# Designing a minibinder against an amino-acid acetyltransferase

The target is an amino-acid acetyltransferase from Gammaproteobacteria, possibly a single domain of it: MKERSTELVQGFRHSVPYINTHRGKTFVVMLGGEAIEHENFSSIVNDIGLLHSLGIRLVVVYGARPQIDANLAQHNYEPIYHKHTRVTDAHTLELVKQAAGLLQLDITARLSMSLNNTPLQGAHINVVSGNFIIAQPLGVDDGVDYCHSGRIRRIDEEAIHRQLDSKAIVLIGPVAYR

The binder starts as this 77-residue design: DIDEEALLLALLILNLFFDDDDDDDGDDPVVVVIQTSEDEAEEFEKLLEKKKKKKKFKVIFIDDDGEVIGEKDYKKN

Backbone model:
């Protein structure tokens, strides 16, 4: 049994020596839905807050698949898939929005408070979400209508840059806008 | 177990949003941080190798304690 890789060095702390070479750069942080539910998620959140306080521009992308699946199951809804992509009718979309929306609020709150019990307490972290991702429907494939499932048509990169330049963390989830 | 939708969205953002400049003029790579397990990190590496990459970037894999469990550089293909 080997767990001697220094318990005192956790999370992004091992990456701290690289931060001076990355000041002003952009990190895209991907958080899967299971990771967000993990009991140690607060450690990841605190590390994101520290990176932000050191001048790193942050885009956080979160997945919600376990939360979406759990909400569908709670409502006794059986999702339909075609070629591994969910067919998202209007009712399914409502359940997807419920799960993703709650997660957005939770992540926003956690990121906003990430430094509260640290020497950087009182540092203000703005977390913004919005209609940065514009989607288009996938349409019909082999006679199957994907309904509200779509692909990215456009990213409003100027809006994202404005938020990053104002020292906001940009939070992007699985629900896109039209 | 692996959240492919979130990975694909992150890669799409990285490829579409950050691919304007020539990558050989001293630009530092974008860093992608993925929280996962060692077994899932191997799956992520396989997926990343297969995806078209319009920009060089570094991936850092961290575990549920935030400890780095892997690190890999990817280049444009």
């Amino acid at each position: 049994m080997k767990e001697r890789s220094t318990e005192l060095v956790q999370g992004f702390r091992h990456s701290v020596p690289y931060i001076n070479t990355h000041r002003g750069k952009t990190f895209v942080v991907m958080l899967g839905g299971e990771a967000i539910e993990h009991e140690n998620f607060s450690s990841i959140v605190n590390d994101i807050g520290l990176l932000h306080s050191l001048g790193i521009r942050l885009v956080v992308v979160y997945g919600a698949r376990p939360q979406i699946d759990a909400n569908l199951a709670q409502h006794n809804y059986e999702p339909i898939y075609h070629k591994h992509t969910r067919v998202t009718d209007a009712h399914t979309l409502e359940l997807v929005k419920q799960a993703a929306g709650l997660l957005q609020l939770d992540i926003t709150a956690r990121l906003s408070m990430s430094l509260n019990n640290t020497p950087l307490q009182g540092a203000h972290i703005n977390v913004v979400s919005g209609n940065f991702i514009i989607a288009q429907p996938l349409g019909v494939d082999d006679g199957v209508d994907y309904c509200h499932s779509g692909r990215i048509r456009r990213i409003d990169e100027e809006a994202i840059h404005r938020q990053l330049d104002s020292k906001a963390i940009v939070l992007i989830g699985p629900v896109a806008y039209r | 177990d692996i959240d492919e939708e979130a990975l694909l969205l992150a890669l799409l953002i990285l490829n579409l949003f950050f691919d304007d400049d020539d990558d050989d003029d001293g630009d530092d790579p974008v860093v992608v941080v993925i929280q996962t397990s060692e077994d899932e990190a191997e799956e992520f590496e396989k997926l990343l190798e297969k995806k078209k990459k319009k920009k060089k970037f570094k991936v850092i894999f961290i575990d549920d304690d935030g400890e780095v469990i892997g690190e890999k550089d990817y280049k444009k293909n």

The binder's first helix lies across a hydrophobic patch formed by target Met30, Val61, Ile152, Ile155 and Ile172. Its first strand pairs with the target strand bearing Val28 and Met30, and a later loop reaches target His38 and Asn40. Nothing here is assayed: all structures and effects on binding are predictions.

Each variant carries replacements in the best binder so far, called the incumbent, and is compared with it.

## 1. Phe17His

Could you help me understand how Phe17His affects recognition of the target?

Predicted recognition suffers. Binder Phe17, in the first helix, rests against target Glu157, Ile160 and His161. The more polar histidine may suit that surface less well, but the variant's placement is too uncertain to say.

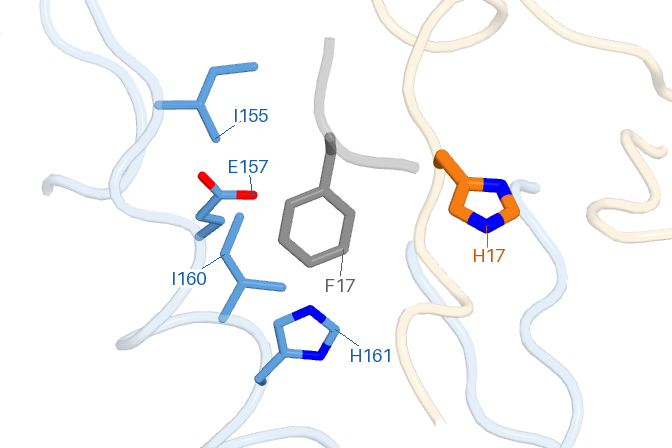
Phe17His overlaid on the earlier design's pose, with the old side chain gray, the new one orange and target Ile155, Glu157, Ile160 and His161 blue. Each close-up shows one of several predicted models, with close polar atoms joined by dashes; a bond that most other predictions lack is treated as absent in the text.

## 2. Ala6Leu

What is the net effect on binding of Ala6Leu?

A large predicted gain, making this the incumbent. In the binder's first helix, Ala6 reaches only target Met30, whereas leucine also meets Val61, Tyr62 and Gly63. The longer hydrophobic side chain probably fills space that alanine leaves empty. Binder Leu7 also settles against target Met30.

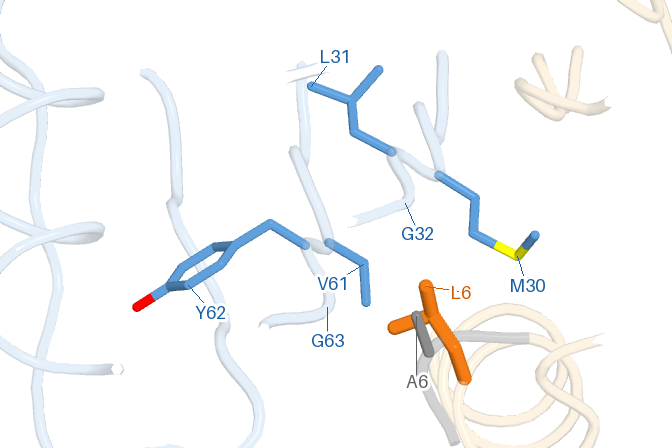
Ala6Leu beside target Met30, Val61, Tyr62 and Gly63.

## 3. Phe17Val

Would Phe17Val disrupt binding?

No, modelled binding looks undisturbed, and the incumbent stays. Its Phe17 touches target Thr26, Val59, His161 and Leu164. Valine instead meets target Glu157, Ile160 and His161, hydrogen-bonding to the last through the backbone. Binder Phe18 takes over target Thr26 and Val59, perhaps compensating for the missing ring.

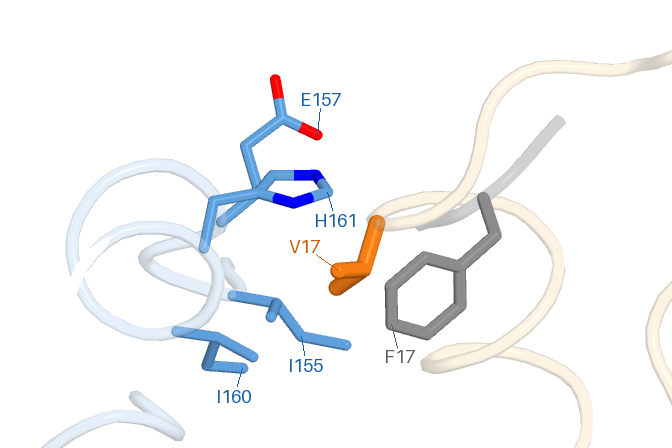
Phe17Val near target Glu157, Ile160 and His161, with the old binder overlaid on the new pose.

## 4. Phe17Val and Asp64Tyr

How do Phe17Val and Asp64Tyr together affect recognition?

Predicted recognition improves, and both are carried forward. Binder Val17 again sits against target Ile160 and His161. In the binder's later loop, Asp64 touches and hydrogen-bonds to target His38; tyrosine spreads across Glu34, Ala35 and His38, with a backbone hydrogen bond to Asn40. Since Phe17Val alone is neutral, the broad ring is the likelier source of the gain.

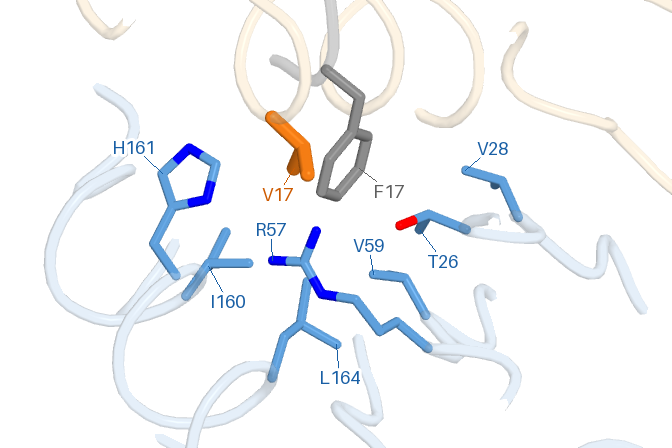
Phe17Val among target Thr26, Val59, Ile160, His161 and Leu164.

## 5. Leu9Asp

What is the net result of giving the incumbent Leu9Asp?

A large loss in predicted binding. Binder Leu9 lies against target Val61, while aspartate finds no lasting partner. The binder shifts, and its Leu6 loses target Val61, Tyr62 and Gly63. Burying a charge on this hydrophobic patch is probably too costly.

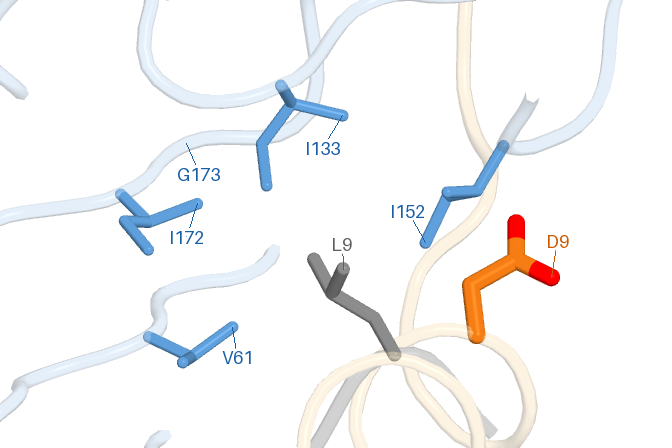
Leu9Asp near target Val61, Ile133, Ile152 and Ile172.

## 6. Asp1Gln and Val17Gln

Would Asp1Gln with Val17Gln disrupt binding?

Yes, predicted binding weakens. At the binder's tip, Asp1 grazes target Arg65, which glutamine does not. Binder Gln17 keeps the backbone hydrogen bond to target His161 but loses valine's packing against it and Ile160. Either the lost charge or the lost packing could be responsible.

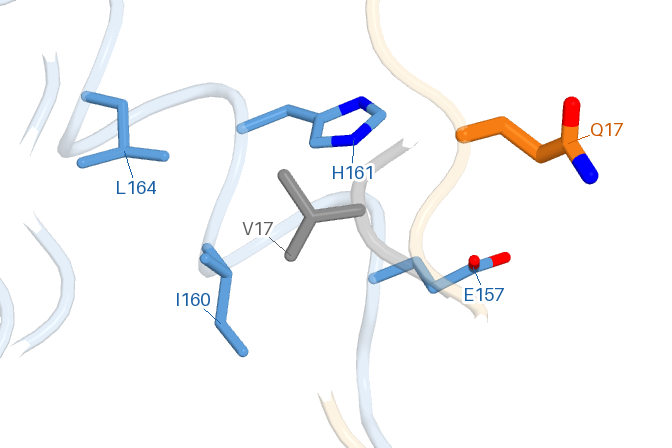
Val17Gln beside target Glu157, Ile160, His161 and Leu164.

## 7. Val17Ala and Asp65Ser

I wonder what Val17Ala and Asp65Ser do to recognition?

Computed recognition is essentially the same, so neither is kept. Binder Ala17 retains only the backbone hydrogen bond to target His161, and Ser65 merely brushes target Asn40 and Ser43, losing aspartate's hydrogen bond to Asn40. Binder Phe18 gains target Val59, possibly offsetting these losses.

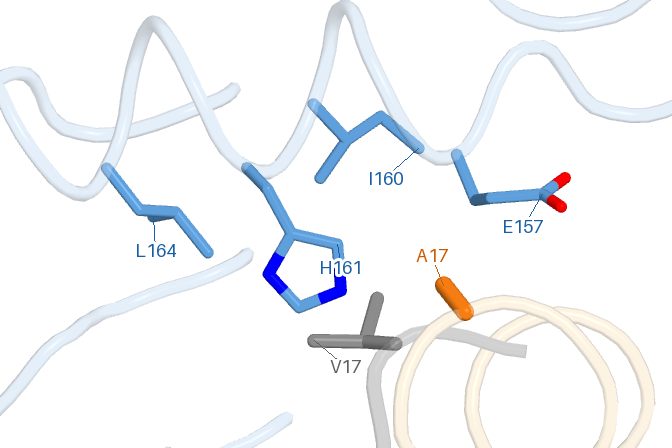
Val17Ala beside target Glu157, Ile160, His161 and Leu164.

## 8. Ala10Phe

What is the net effect on binding of Ala10Phe?

A large predicted loss. Binder Ala10, in the first helix, faces target Met30, and phenylalanine reaches Val28 as well. However, binder Leu7 loses target Met30 and binder Val33 loses target Val29. The ring may be too bulky here, displacing its neighbours.

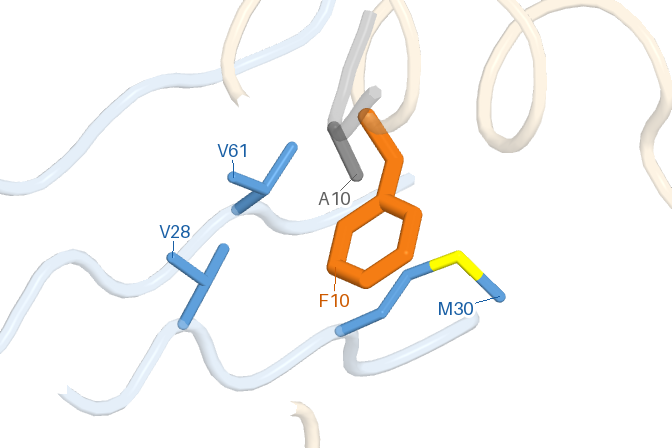
Ala10Phe against target Val28, Met30 and Val61.

## 9. Asp1Trp

Would Asp1Trp disturb binding?

Yes, severely, according to the prediction. Binder Asp1 only skims target Arg65, whereas tryptophan lies against target Ala135, Pro137, His148, Tyr177 and Arg178. The binder shifts too, so the new contacts may come at the expense of its overall fit.

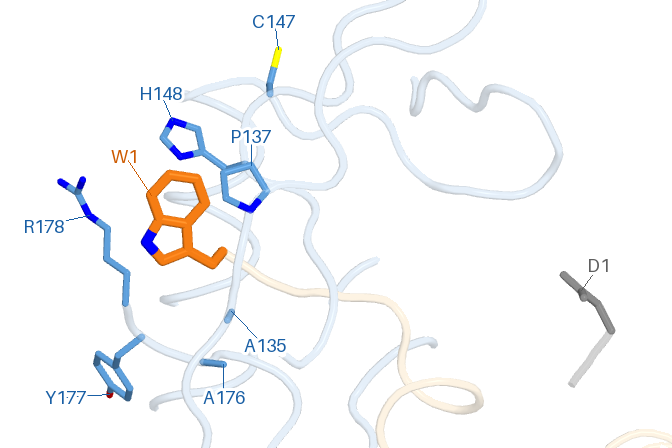
Asp1Trp near target Ala135, Pro137, His148, Tyr177 and Arg178, with the old binder overlaid on the new pose.

## 10. Ile2Trp and Leu9Val

Can you explain how Ile2Trp with Leu9Val affects recognition?

Predicted recognition suffers badly. Binder Ile2 makes a backbone hydrogen bond to target Arg65, while tryptophan only grazes Arg65 and Met30. Binder Val9 keeps target Val61 and adds Ile152, but binder Leu12 loses target Ile155. These modest changes do not explain so large a drop or show which replacement causes it.

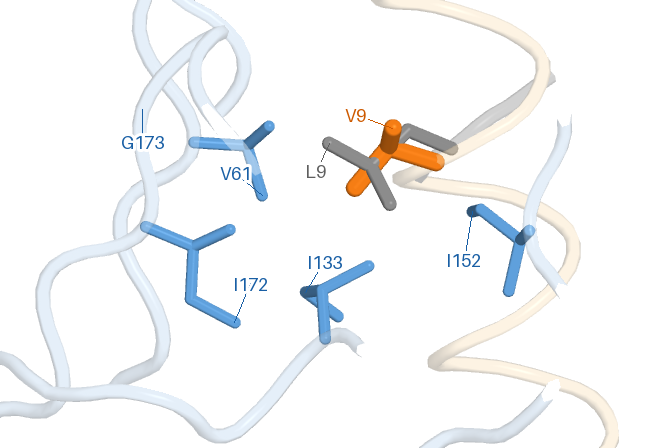
Leu9Val near target Val61, Ile133, Ile152 and Ile172.

## 11. Leu7Glu and Val17Ala

What do Leu7Glu and Val17Ala do to binding overall?

They bring a large computed loss. Binder Leu7 rests on target Met30 and binder Val17 on target Ile160 and His161, and neither new residue holds any contact. The binder moves, pulling its Leu6 off target Val61, Tyr62 and Gly63. Alanine is tolerated in variant 7, so suspicion falls on placing a charge beside the methionine.

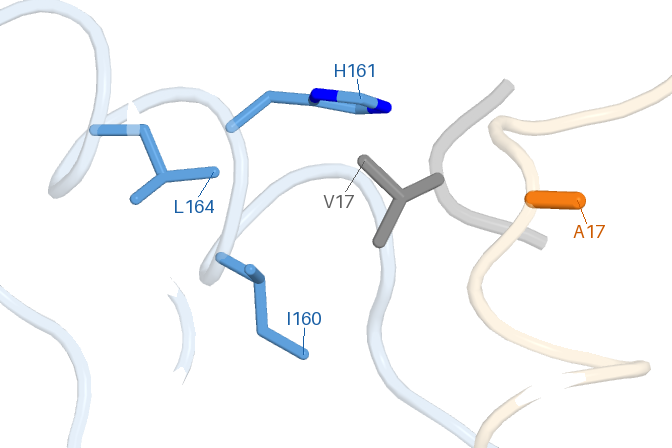
Val17Ala near target Ile160, His161 and Leu164.

## 12. Glu5Asp and Val31Thr

Would Glu5Asp with Val31Thr disrupt binding?

No, predicted binding is about level, and the incumbent stays. Binder Asp5 loses only glutamate's faint touch on target Thr85. In the binder's first strand, Thr31 keeps valine's packing on target Phe27 and its backbone hydrogen bonds to Thr26 and Val28. Threonine's similar branched shape probably preserves the pairing.

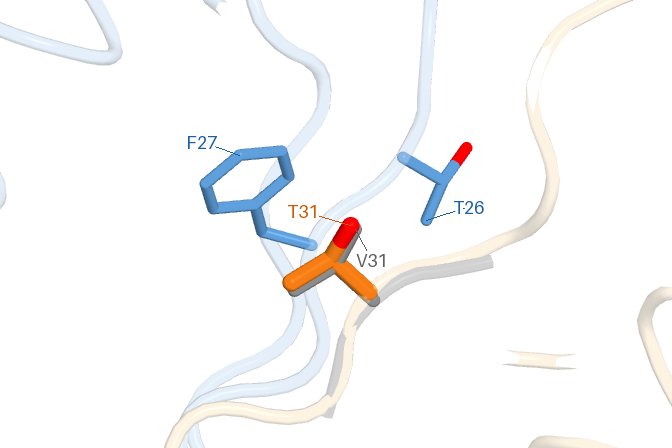
Val31Thr beside target Thr26 and Phe27.

## 13. Leu12Ala and Val33Ile

How well is the target recognised with Leu12Ala and Val33Ile?

Predicted recognition improves, and this becomes the incumbent. Binder Ala12 largely gives up leucine's hold on target Ile152 and Ile155, while binder Leu9 gains target Ile172. Binder Ile33, like valine, touches target Phe27 and Val29 and pairs with the Val28 and Met30 backbone. The helix may settle better, or isoleucine may fill more space; their contributions cannot be separated.

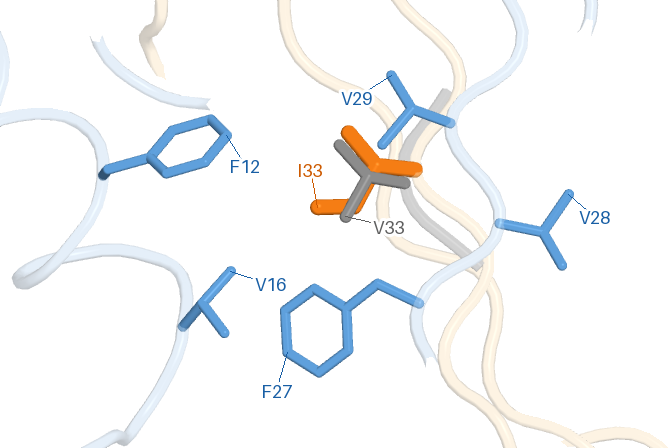
Val33Ile among target Phe12, Val16, Phe27, Val28 and Val29.

## 14. Ala10Phe

What is the net effect of Ala10Phe on this incumbent?

A net loss in modelled binding. Binder Phe10 adds target Val28 and Val61 to alanine's contact with Met30, and nothing is lost elsewhere. The contacts alone do not explain the result, though crowding would fit both this and variant 8.

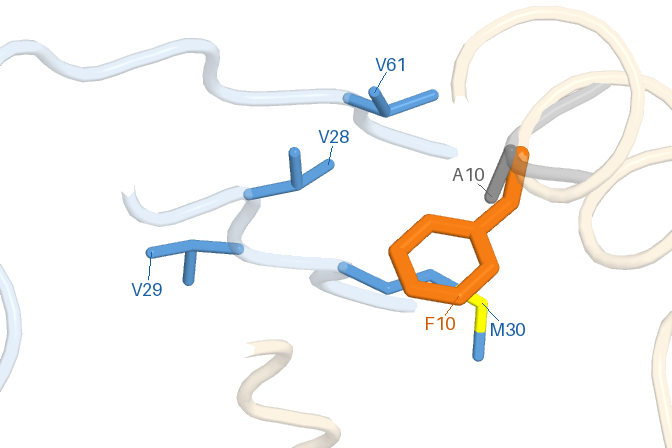
Ala10Phe beside target Val28, Val29, Met30 and Val61.

## 15. Ile2Val and Tyr64Asp

Would Ile2Val with Tyr64Asp disrupt binding?

Yes, binding is predicted to weaken. Binder position 2 just brushes target Arg65 either way. Binder Asp64 keeps target His38 but loses tyrosine's contacts with Glu34 and Ala35 and the backbone hydrogen bond to Asn40. Together with variant 4, this suggests that the ring matters.

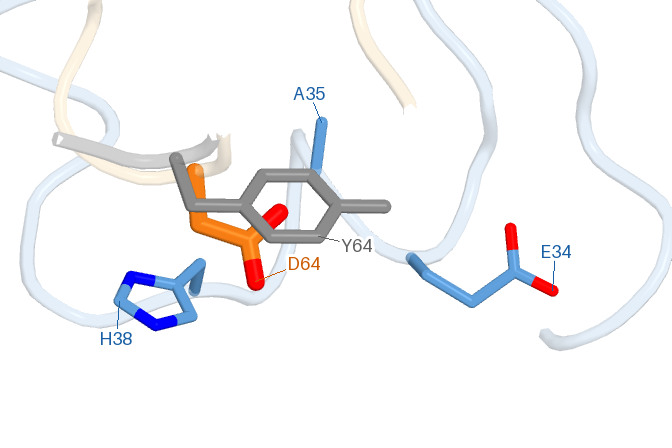
Tyr64Asp near target Glu34, Ala35 and His38.

## 16. Ile2Arg and Leu9Gln

I wonder how Ile2Arg and Leu9Gln affect recognition?

Predicted recognition falls sharply. Binder Arg2 presses closer to target Arg65 than isoleucine does, bringing like charges together. Binder Gln9 keeps target Val61 and hydrogen-bonds to the Gly173 backbone, but loses leucine's contacts with Ile133 and Ile172. Repulsion, poorer hydrophobic packing or both could be at work.

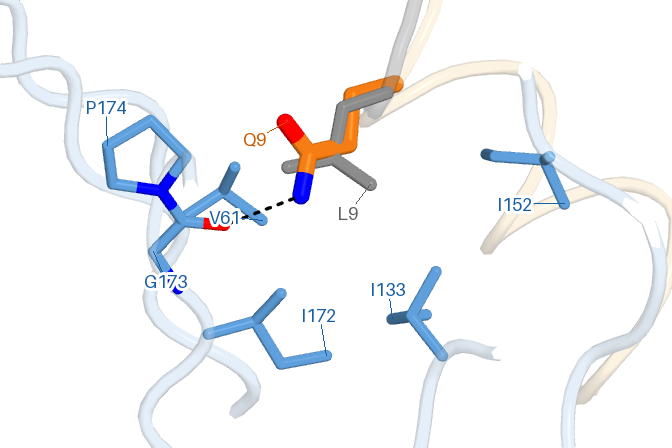
Leu9Gln among target Val61, Ile133, Ile172 and Gly173.

## 17. Leu6Tyr and Ile60Tyr

What is the net effect of Leu6Tyr with Ile60Tyr?

A net loss in predicted binding. Binder Tyr6 keeps most of leucine's partners but trades target Val61 for Leu31 and Gly32. In the binder's second strand, Tyr60 reaches target Val16 and Pro17, where isoleucine has no stable contact. Binder Phe44 loses target Met30. Either ring may unsettle the fit.

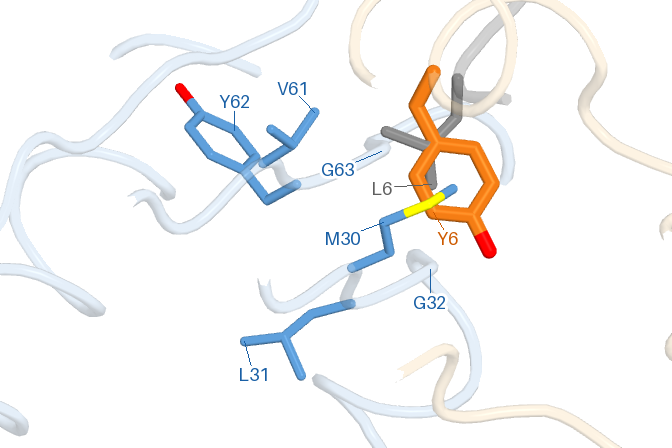
Leu6Tyr among target Met30, Leu31, Gly32, Val61, Tyr62 and Gly63.

## 18. Asp1Gly and Ala10Phe

Would Asp1Gly with Ala10Phe disrupt binding?

Yes, predicted binding drops steeply. Glycine removes the salt bridge that binder Asp1 now forms with target Arg65. Binder Phe10 adds target Val28 to Met30, but binder Leu7 loses target Met30 and binder Val31 loses its backbone bond to target Thr26. The drop exceeds that of Ala10Phe alone in variant 14, suggesting that Asp1 contributes.

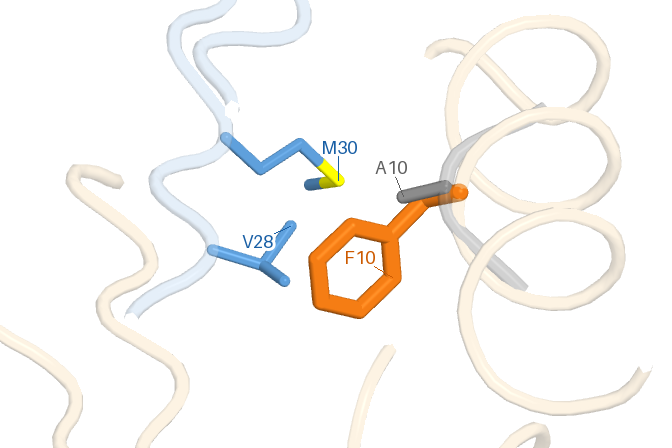
Ala10Phe against target Val28 and Met30.

## What does this target want from a binder?

The best design is variant 13, carrying Ala6Leu, Leu12Ala, Phe17Val, Val33Ile and Asp64Tyr. It has a confidently modelled interface and far better predicted binding than the start.

Its sequence is: DIDEELLLLALAILNLVFDDDDDDDGDDPVVVIIQTSEDEAEEFEKLLEKKKKKKKFKVIFIDYDGEVIGEKDYKKN

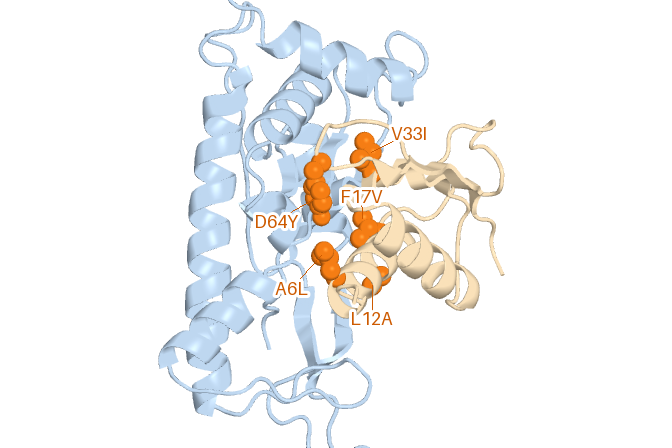
The final complex, with the target pale blue, the binder pale orange and side chains that differ from the start as orange spheres.

The predictions favor a closely fitted hydrophobic face on the binder's first helix. Leucine at position 6 gives the clearest gain, spanning target Met30, Val61, Tyr62 and Gly63. Leucines also suit position 7, against target Met30, and position 9, against target Val61, Ile133 and Ile172. Position 10 does better with alanine than phenylalanine, and alanine suffices at 12, at least alongside Ile33. Position 17, near target His161, accepts nonpolar side chains of different sizes.

Beyond the helix, they favor branched residues at binder positions 31 and 33, where the backbone pairs with the target strand, and tyrosine at 64, across target Glu34, Ala35 and His38. Aspartate at position 1, near target Arg65, appears worth keeping.

They count against charged or polar side chains at binder positions 7 and 9 and against large rings at 1 and 10, with less certain warnings about rings at 2 and 6 and polar residues at 17. Touching more of this target does not by itself improve predicted binding.